A tryptophan in a loop of the target, a hydrogenase expression/formation protein, was the most distinctive residue of the site. Nearby lay a largely nonpolar strand and a helix bearing acidic and small polar side chains, with an arginine just beyond its end.

Target sequence: MSKAIKRLTNDLGYPLLDAASYDDFASAKGERVVFLTGDPVKNLETDDVAAILPELVQAFQYRFKPAVVDRAIEQSLRERYDVWPTPSLLFLRDGALIGAVPKVREWPDYLSEIKSILDRPQPATAQ

The binder was a nanobody, which started as: ELQLVESGGGLVQAGGSLTVSCAASGFTVTFYSDGWSRQAPGKERELVAYISATGITTYEDTVKGRFTISRDNAKNTLYLQMNSLKPEDTAMYYCARQDYDRGAKTYWGQGTQVTVSG

Backbone model:
């Protein structure tokens, strides 16, 4: 893990989710953000997203709880959620994916996109 | 039925321009993200352009400044304007939509071939 990602997990106490812990975190009541980092060597934006994520949590007054996804399960989650790019912030509500913010954004775009995701009512069950 | 259908591919000389289109049908007004991916022979498919539900765009580094993704919600059509085309842009171009109101399922088109000569 890069130094910026280690700051999230080691210094700020963000969970590092593995196969045993992911479902309990993701299915909990309320909003969650899970950080799919990608390969920090290949994805130059990964450390920028890692630096911004704590500021986003603070700006939304801790409305959503953050975690980092272990690279070992990253591919399975990308397949589960049909995630296209990395790095990505995936927003969950009560276990359902409600939106995604891929790559790095300018600060105002983060705020408008995340607000748009969070302000949506939960989608009705199809049937 | 839910469908994405690409069109507008073809042969173009290096330095030229081309617009590819993706017509979406059967989708109700929902919250979705759209993108264009490309796949060259012998290579993995790669995302080249993305537009969020709120209209914020993201580009792969090698196409930044040359490609523009846009979406006309009234026509339910996604576009990719490609300028300053290079031989390495030669690929099958696929549009995709991830519909967050349908379980975040991703729908793909069949692809349209773009070939850049010279």
């Amino acid at each position: 893990m890069s130094k910026a990602i280690k700051r999230l997990t080691n210094d700020l106490g963000y969970p590092l989710l593995d196969a045993a812990s992911y479902d309990d975190f993701a299915s909990a009541k309320g909003e969650r953000v899970v950080f799919l980092t990608g390969d920090p060597v290949k994805n130059l934006e990964t450390d920028d997203v890692a630096a911004i994520l704590p500021e986003l949590v603070q700006a939304f007054q801790y409305r959503f709880k953050p975690a980092v996804v272990d690279r070992a399960i990253e591919q399975s989650l990308r397949e589960r959620y049909d995630v296209w790019p990395t790095p990505s912030l995936l927003f969950l509500r009560d276990g359902a994916l409600i939106g995604a913010v891929p790559k790095v954004r300018e600060w105002p775009d983060y705020l408008s996109e995340i607000k748009s995701i969070l302000d949506r009512p939960q989608p009705a069950t199809a049937q | 039925e839910l469908q994405l259908v690409e069109s507008g591919g073809g042969l173009v000389q290096a330095g030229g321009s081309l617009t590819v289109s993706c017509a979406a049908s059967g989708f109700t007004v929902t919250f979705y993200s759209d993108g264009w991916s490309r796949q060259a022979p012998g290579k993995e498919r790669e995302l080249v352009a993305y537009i969020s539900a709120t209209g914020i765009t993201t580009y792969e580094d090698t196409v930044k400044g040359r490609f523009t993704i846009s979406r006309d919600n009234a026509k339910n059509t996604l576009y990719l304007q490609m300028n300053s085309l290079k031989p390495e842009d030669t690929a099958m171009y696929y549009c995709a939509r991830q519909d967050y109101d349908r379980g975040a399922k991703t729908y793909w088109g069949q692809g349209t071939q773009v070939t850049v000569s010279g």

All structures and effects on binding described here were computed, and none was measured. Numbering is sequential along each chain and follows no antibody scheme.

In the starting model, the binder's Leu47, Tyr50, Ala96, Gln98 and Thr106 surrounded the target's Trp84. CDR3 lay along the strand, while CDR1 and CDR2 reached the helix.

## Trial 1: Thr58Val and Tyr100Phe

Each mutation removed a hydroxyl from the binder. Thr58 in CDR2 had touched the target's Lys103 and hydrogen bonded to Arg105, while Tyr100 in CDR3 had rested on the target strand at Leu97, Ile98 and Gly99. The pair was predicted to improve binding, and the variant became the incumbent, the design on which further mutations were made.

Val58 kept the Lys103 contact without the hydrogen bond, and Phe100 covered the same stretch of strand. Neither hydroxyl seemed essential, although the contacts did not explain the gain.

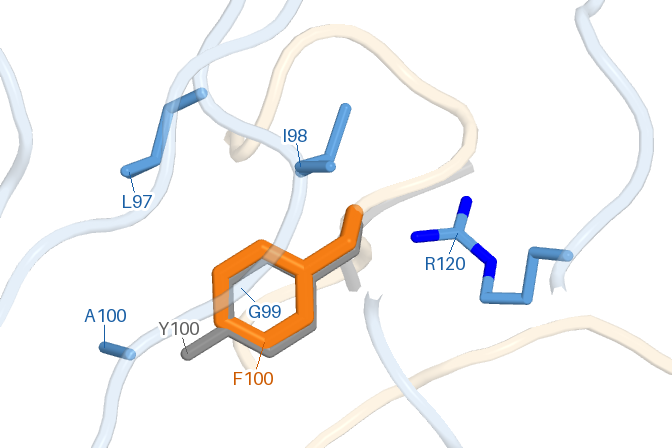
Tyr100Phe beside target Leu97 to Ala100 and Arg120, with the old side chain in gray, the new one in orange and target residues in blue. Only one of the repeated predictions is pictured each time, with dashes for its possible hydrogen bonds; the text counts only contacts that most of the models share.

## Trial 2: Ala53Ser, Thr54Ile and Phe100Tyr

In CDR2, Ala53 had made no lasting contact and Thr54 had hydrogen bonded to the target's Glu113; Phe100 had lain on the strand. The variant outperformed the incumbent in silico and replaced it.

Ile54 spread across Ser112, Glu113 and Ser116 of the target helix, Ser53 grazed Ser116, and Tyr100 hydrogen bonded to the backbone of target Ala100. The binder's Ser52 exchanged its hydrogen bond to Glu113 for simple packing. Broader coverage of the helix by isoleucine was a plausible cause, though no mutation was tested alone.

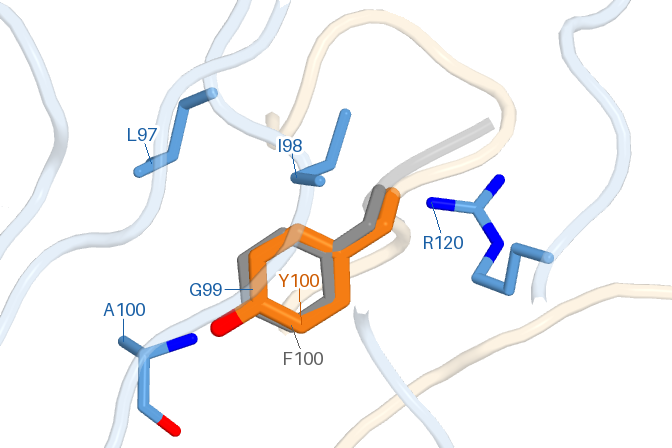
Phe100Tyr with target Leu97, Ile98, Gly99, Ala100 and Arg120.

## Trial 3: Tyr50Arg and Asp101Pro

Tyr50 in CDR2 had pressed against the target's Trp84 and Pro102, and Asp101 in CDR3 had formed a salt bridge with target Arg120. These mutations were predicted to be strongly deleterious and were dropped.

The variant could not be placed reliably on the target, so its contacts were unknown. Putting a charge against nonpolar rings, removing a salt bridge and constraining CDR3 with proline could each have contributed.

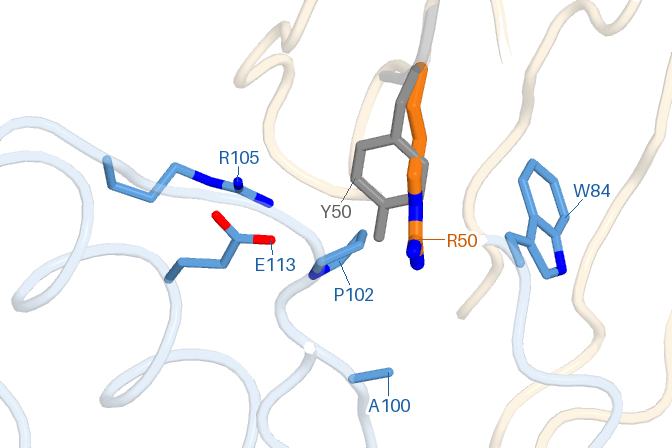
Tyr50Arg, overlaid on the incumbent's pose, near target Trp84, Pro102 and Arg105.

## Trial 4: Ile56Thr and Arg97Tyr

Ile56 in CDR2 had touched the target's Asp109, whereas Arg97 in CDR3 had no regular partner on the target. The result was expected to be a much weaker binder, and the incumbent stayed.

No dependable model of the complex emerged. Threonine offered less nonpolar surface, and Arg97 may have supported the shape of CDR3 from within the nanobody, but both ideas remained conjecture.

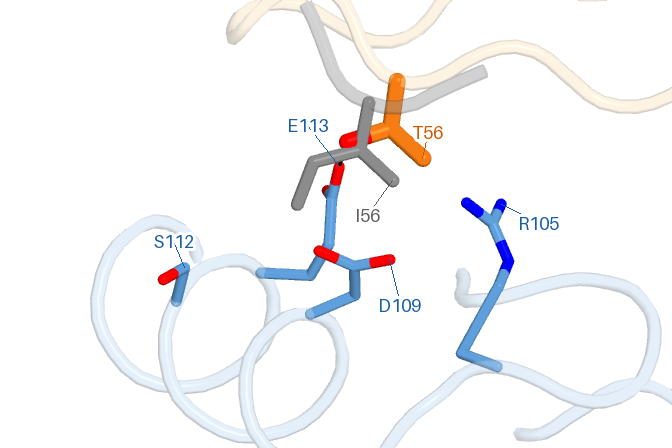
Ile56Thr among target Arg105, Asp109, Ser112 and Glu113.

## Trial 5: Ile54Ser and Tyr100Phe

The binder's Ile54 had covered target Ser112, Glu113 and Ser116, and Tyr100 had lain on the strand, hydrogen bonded to the Ala100 backbone. In silico, the variant underperformed by a wide margin and was set aside.

Ser54 made only a hydrogen bond to Glu113, as did the binder's Ser52. Phe100 retained the strand contacts and made a backbone hydrogen bond to target Arg120. Since Tyr100Phe had been part of a gain in trial 1, lost coverage of the helix was the likelier cause.

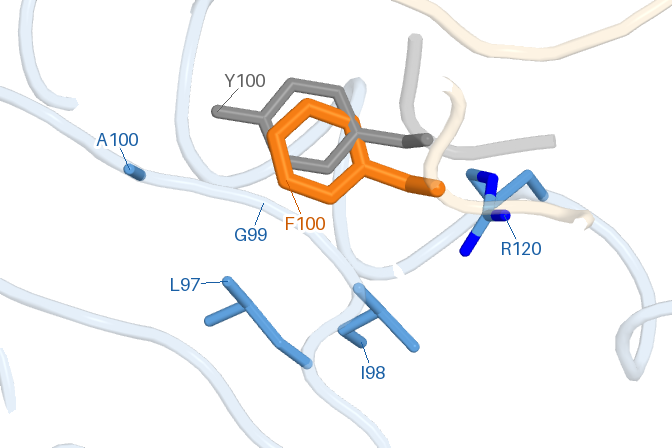
Tyr100Phe against target Leu97 to Ala100, with Arg120 also drawn.

## Trial 6: Tyr100Ala and Asp101Trp

These CDR3 neighbours had engaged the target strand and Arg120, respectively. Replacing both was predicted to impair binding severely, so neither mutation was kept.

The nanobody's position on the target became uncertain. Alanine presumably could not cover the strand as a ring had, and tryptophan offered bulk where the arginine had previously met a negative charge.

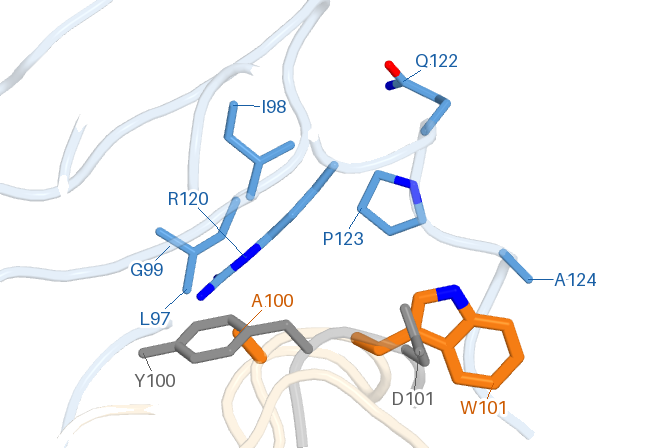
Tyr100Ala and Asp101Trp with target Leu97 to Gly99, Arg120 and Gln122 to Ala124.

## Trial 7: Thr30Ser and Tyr100Phe

Thr30 in CDR1 had made no persistent contact, while Tyr100 still had its strand contacts and its hydrogen bond to target Ala100. Together the mutations were predicted to strengthen binding, and both entered the incumbent.

Ser30 also stayed off the target. Phe100 lay along Leu97, Ile98, Gly99 and Ala100 and made a backbone hydrogen bond to target Arg120. A plain aromatic ring may have suited this nonpolar stretch better, although an indirect effect of Ser30 could not be excluded.

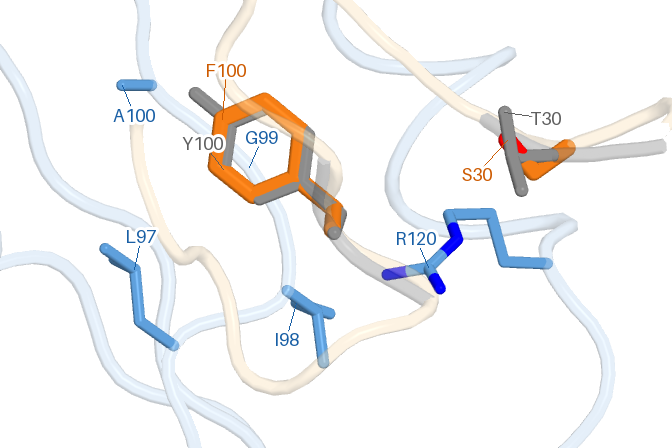
Tyr100Phe and Thr30Ser, shown with target Leu97 to Ala100 and Arg120.

## Trial 8: Val58Thr and Phe100Tyr

Both binder positions returned to their starting residues. Val58 had by now been leaning on the target's Arg105, and Phe100 had engaged the strand and Arg120. The reversal was predicted to weaken binding and was not adopted.

Thr58 touched target Lys103 instead of Arg105. Tyr100 lacked the Ala100 contact and the backbone bond to Arg120, and the binder's Tyr50 lost contact with Trp84. This agreed with trial 1 in favoring the less polar pair, again without separating the two.

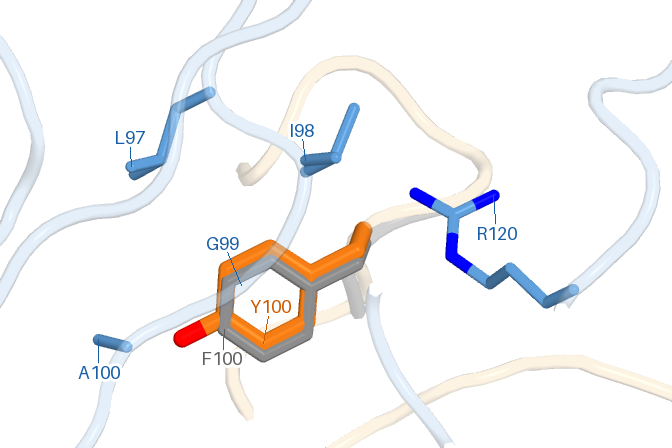
Phe100Tyr alongside target Leu97 to Ala100 and Arg120.

## Trial 9: Phe31Pro and Ile56Phe

Phe31 in CDR1 had nestled against the target's Ser116, Ile117 and Arg120, and Ile56 had touched Asp109 and Glu113. The variant greatly underperformed the incumbent in silico and was discarded.

Pro31 reached only Arg120. Phe56 met Arg105 and Asp109 but not Glu113, and the binder's Val58 lost its own contact with Arg105. Proline probably uncovered the end of the helix, while the new ring may have crowded its CDR2 neighbours.

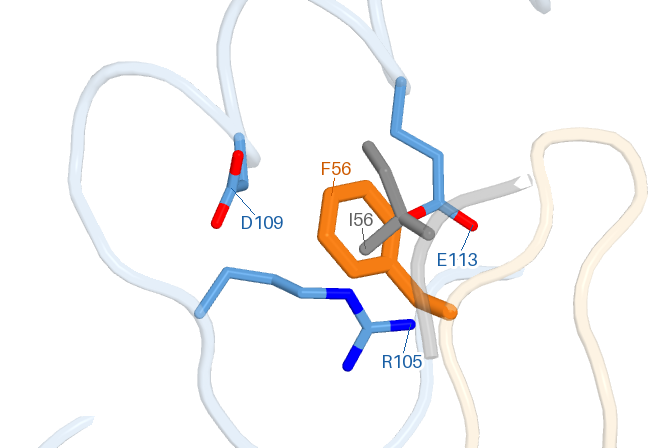
Ile56Phe with target Arg105, Asp109 and Glu113.

## Trial 10: Ser53Tyr and Gln98Asp

The binder's Ser53 had only brushed target Ser116. Gln98 in CDR3 had flanked Trp84 and hydrogen bonded to the backbone of target Tyr81. A far weaker binder was expected from these mutations, leaving the incumbent in place.

The prediction settled on no trustworthy arrangement. Aspartate is shorter than glutamine and cannot donate a hydrogen bond to a backbone carbonyl, and it may have been repelled by the target's Asp82. Tyrosine might also have been too large beside the helix.

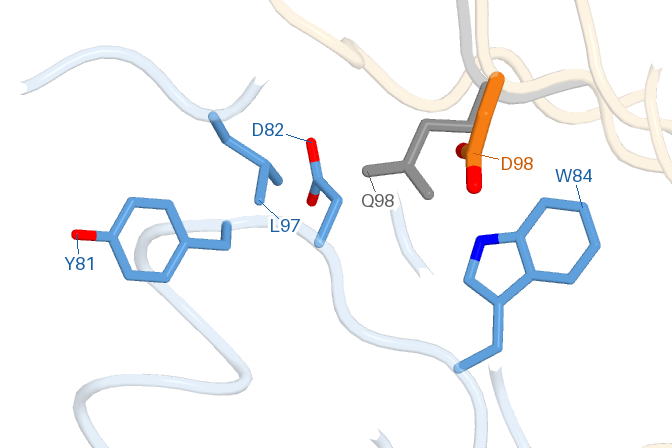
Gln98Asp, superimposed on the incumbent's pose, with target Tyr81, Asp82, Trp84 and Leu97.

## Trial 11: Ile56Thr and Phe100Tyr

The binder's Ile56 had rested against target Asp109 and Glu113, and Phe100 had spanned Leu97 to Ala100. The combination was predicted to be deleterious and was not carried forward.

Thr56 kept the Asp109 contact and hydrogen bonded to Glu113, as did the binder's Ser52. Tyr100 again lacked the Ala100 contact and the backbone bond to Arg120. The added hydrogen bonds apparently did not compensate, perhaps because an exposed glutamate is already well satisfied by water.

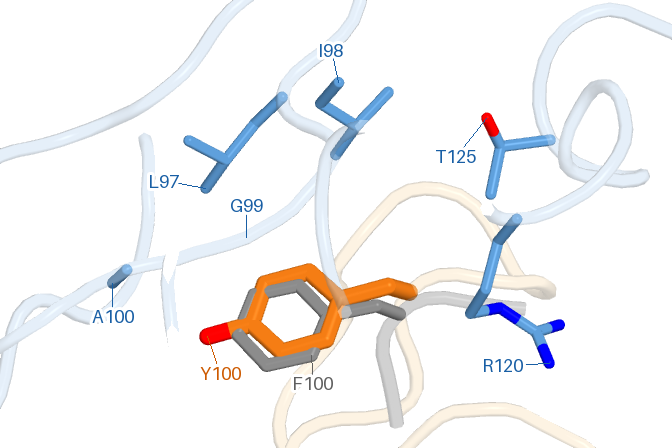
Phe100Tyr near target Leu97 to Ala100, Arg120 and Thr125.

## Trial 12: Tyr50Leu and Asp101Phe

The binder's Tyr50 had bridged target Trp84 and Pro102, and Asp101 had paired with Arg120. These nonpolar replacements were predicted to weaken binding sharply, and the incumbent was retained.

Leu50 still touched both of tyrosine's partners, but Phe101 lay against target Pro123 and Ala124 and the salt bridge was gone. The binder's Phe31 left Ser116 and Ile117 for Pro121. New contacts, including a hydrogen bond from binder Ser53 to Arg120, seemingly could not offset a looser hold on the helix and the lost charge pair.

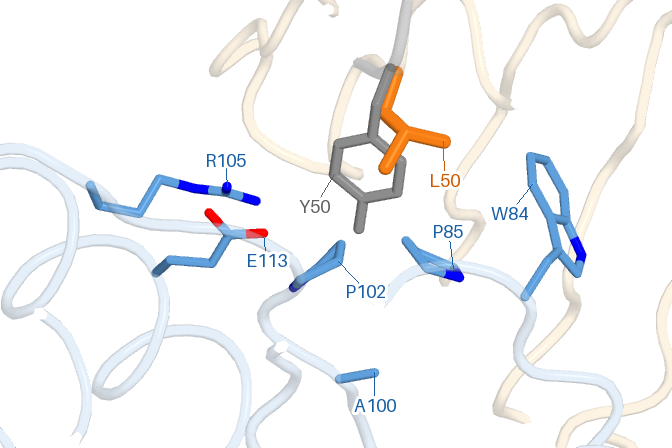
Tyr50Leu with target Trp84, Pro85, Ala100 and Pro102.

## Trial 13: Tyr50Ser and Tyr59Met

Of these CDR2 tyrosines, Tyr50 had sat against the target's Trp84 and Pro102, while Tyr59 had only skimmed Lys103. The variant underperformed heavily in silico and went no further.

Ser50 lost Trp84 and scarcely reached Pro102, Met59 had no stable contact, and the binder's Phe31 again slipped from the helix toward target Pro121. With Asp101 unchanged this time, the result suggested that the ring at position 50 mattered in itself, though Tyr59Met may have shared the cost.

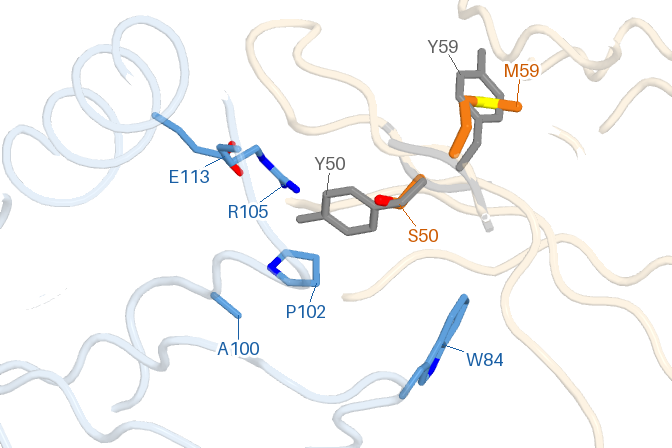
Tyr50Ser and Tyr59Met, drawn with target Trp84, Pro102 and Arg105.

## Trial 14: Tyr50Gln, Ala96Ile and Asp101Trp

The binder's Tyr50 and Ala96, the latter in CDR3, had both bordered target Trp84, and Asp101 had supplied the salt bridge to Arg120. The three mutations were predicted to impair binding greatly, and none was retained.

No binding mode could be assigned with confidence. Losing a ring and enlarging the alanine may have spoiled the space for Trp84, in addition to the loss of the charge pair.

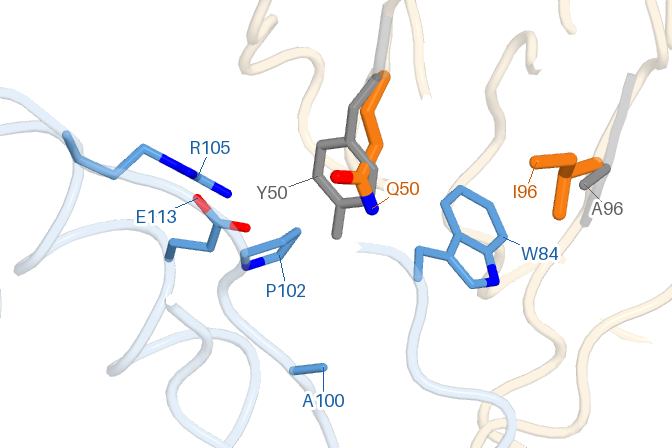
Tyr50Gln and Ala96Ile, laid over the incumbent's pose, near target Trp84, Ala100 and Pro102.

## Trial 15: Tyr59Trp and Gln98Arg

The binder's Tyr59 had made glancing contact with target Lys103, and Gln98 had linked the Tyr81 backbone with Trp84. This variant was expected to be a much weaker binder, so the incumbent stood.

Its placement was too uncertain for contacts to be read. Alongside trial 10, it hinted that position 98 suited a neutral amide better than either charge, though both trials also introduced a bulky residue into CDR2.

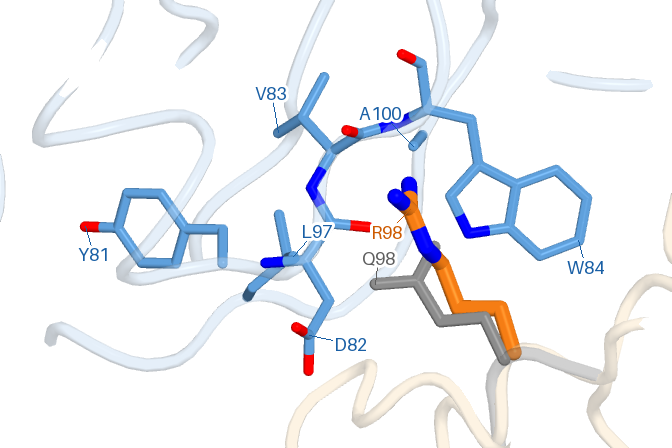
Gln98Arg, placed on the incumbent's pose, beside target Tyr81 to Trp84 and Leu97.

## Trial 16: Ile54Thr and Ile56Thr

Between them, these CDR2 isoleucines had covered Asp109, Ser112, Glu113 and Ser116 of the target helix. Making both polar was predicted to be highly deleterious, and the incumbent was unchanged.

Thr54 touched only Glu113. Thr56 left Asp109 and hydrogen bonded to target Arg105 and Glu113, while the binder's Val58 lost Arg105 and its Leu47 lost Pro85. As in trial 5, hydrogen bonds appeared to be a poor exchange for aliphatic coverage.

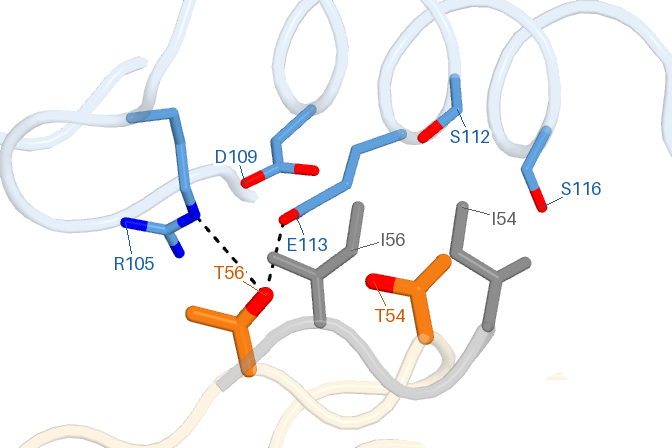
Ile56Thr and Ile54Thr with target Arg105, Asp109, Ser112, Glu113 and Ser116.

## The resulting design

The best design overall came from trial 7 and was expected to be a much stronger binder than the start, with a confidently modelled interface. It carried Thr30Ser, Ala53Ser, Thr54Ile, Thr58Val and Tyr100Phe.

Final sequence: ELQLVESGGGLVQAGGSLTVSCAASGFTVSFYSDGWSRQAPGKERELVAYISSIGITVYEDTVKGRFTISRDNAKNTLYLQMNSLKPEDTAMYYCARQDFDRGAKTYWGQGTQVTVSG

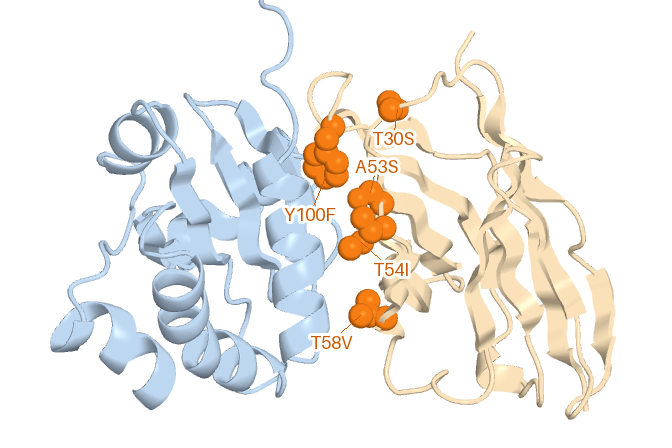
The whole final complex, with the target in pale blue, the binder in pale orange and side chains that differ from the start as orange spheres.

## What the predictions favored

Every trial combined mutations, so preferences at single positions remained inferences. Around the target's Trp84, the predictions favored keeping the binder's original arrangement: aromatic Tyr50, small Ala96 and the neutral amide of Gln98, with the untested Leu47 alongside. On the target strand they favored an aromatic ring at binder position 100, probably phenylalanine over tyrosine, followed by acidic Asp101 to pair with target Arg120.

Along the target helix and nearby Arg105, they favored nonpolar coverage despite the charged surface, supplied by the binder's aromatic Phe31 and branched aliphatic Ile54, Ile56 and Val58. The binder's serines at positions 30 and 53 accompanied gains but had little or no contact.

The changes to avoid, by these predictions, were trading that aliphatic coverage for hydrogen bonds to target Glu113, removing the binder's rings at 31, 50 or 100, placing a charge at 50 or 98, and giving up the salt bridge at 101. Larger aromatics at binder positions 53, 56, 59 and 97 also appeared only in variants with much weaker predicted binding.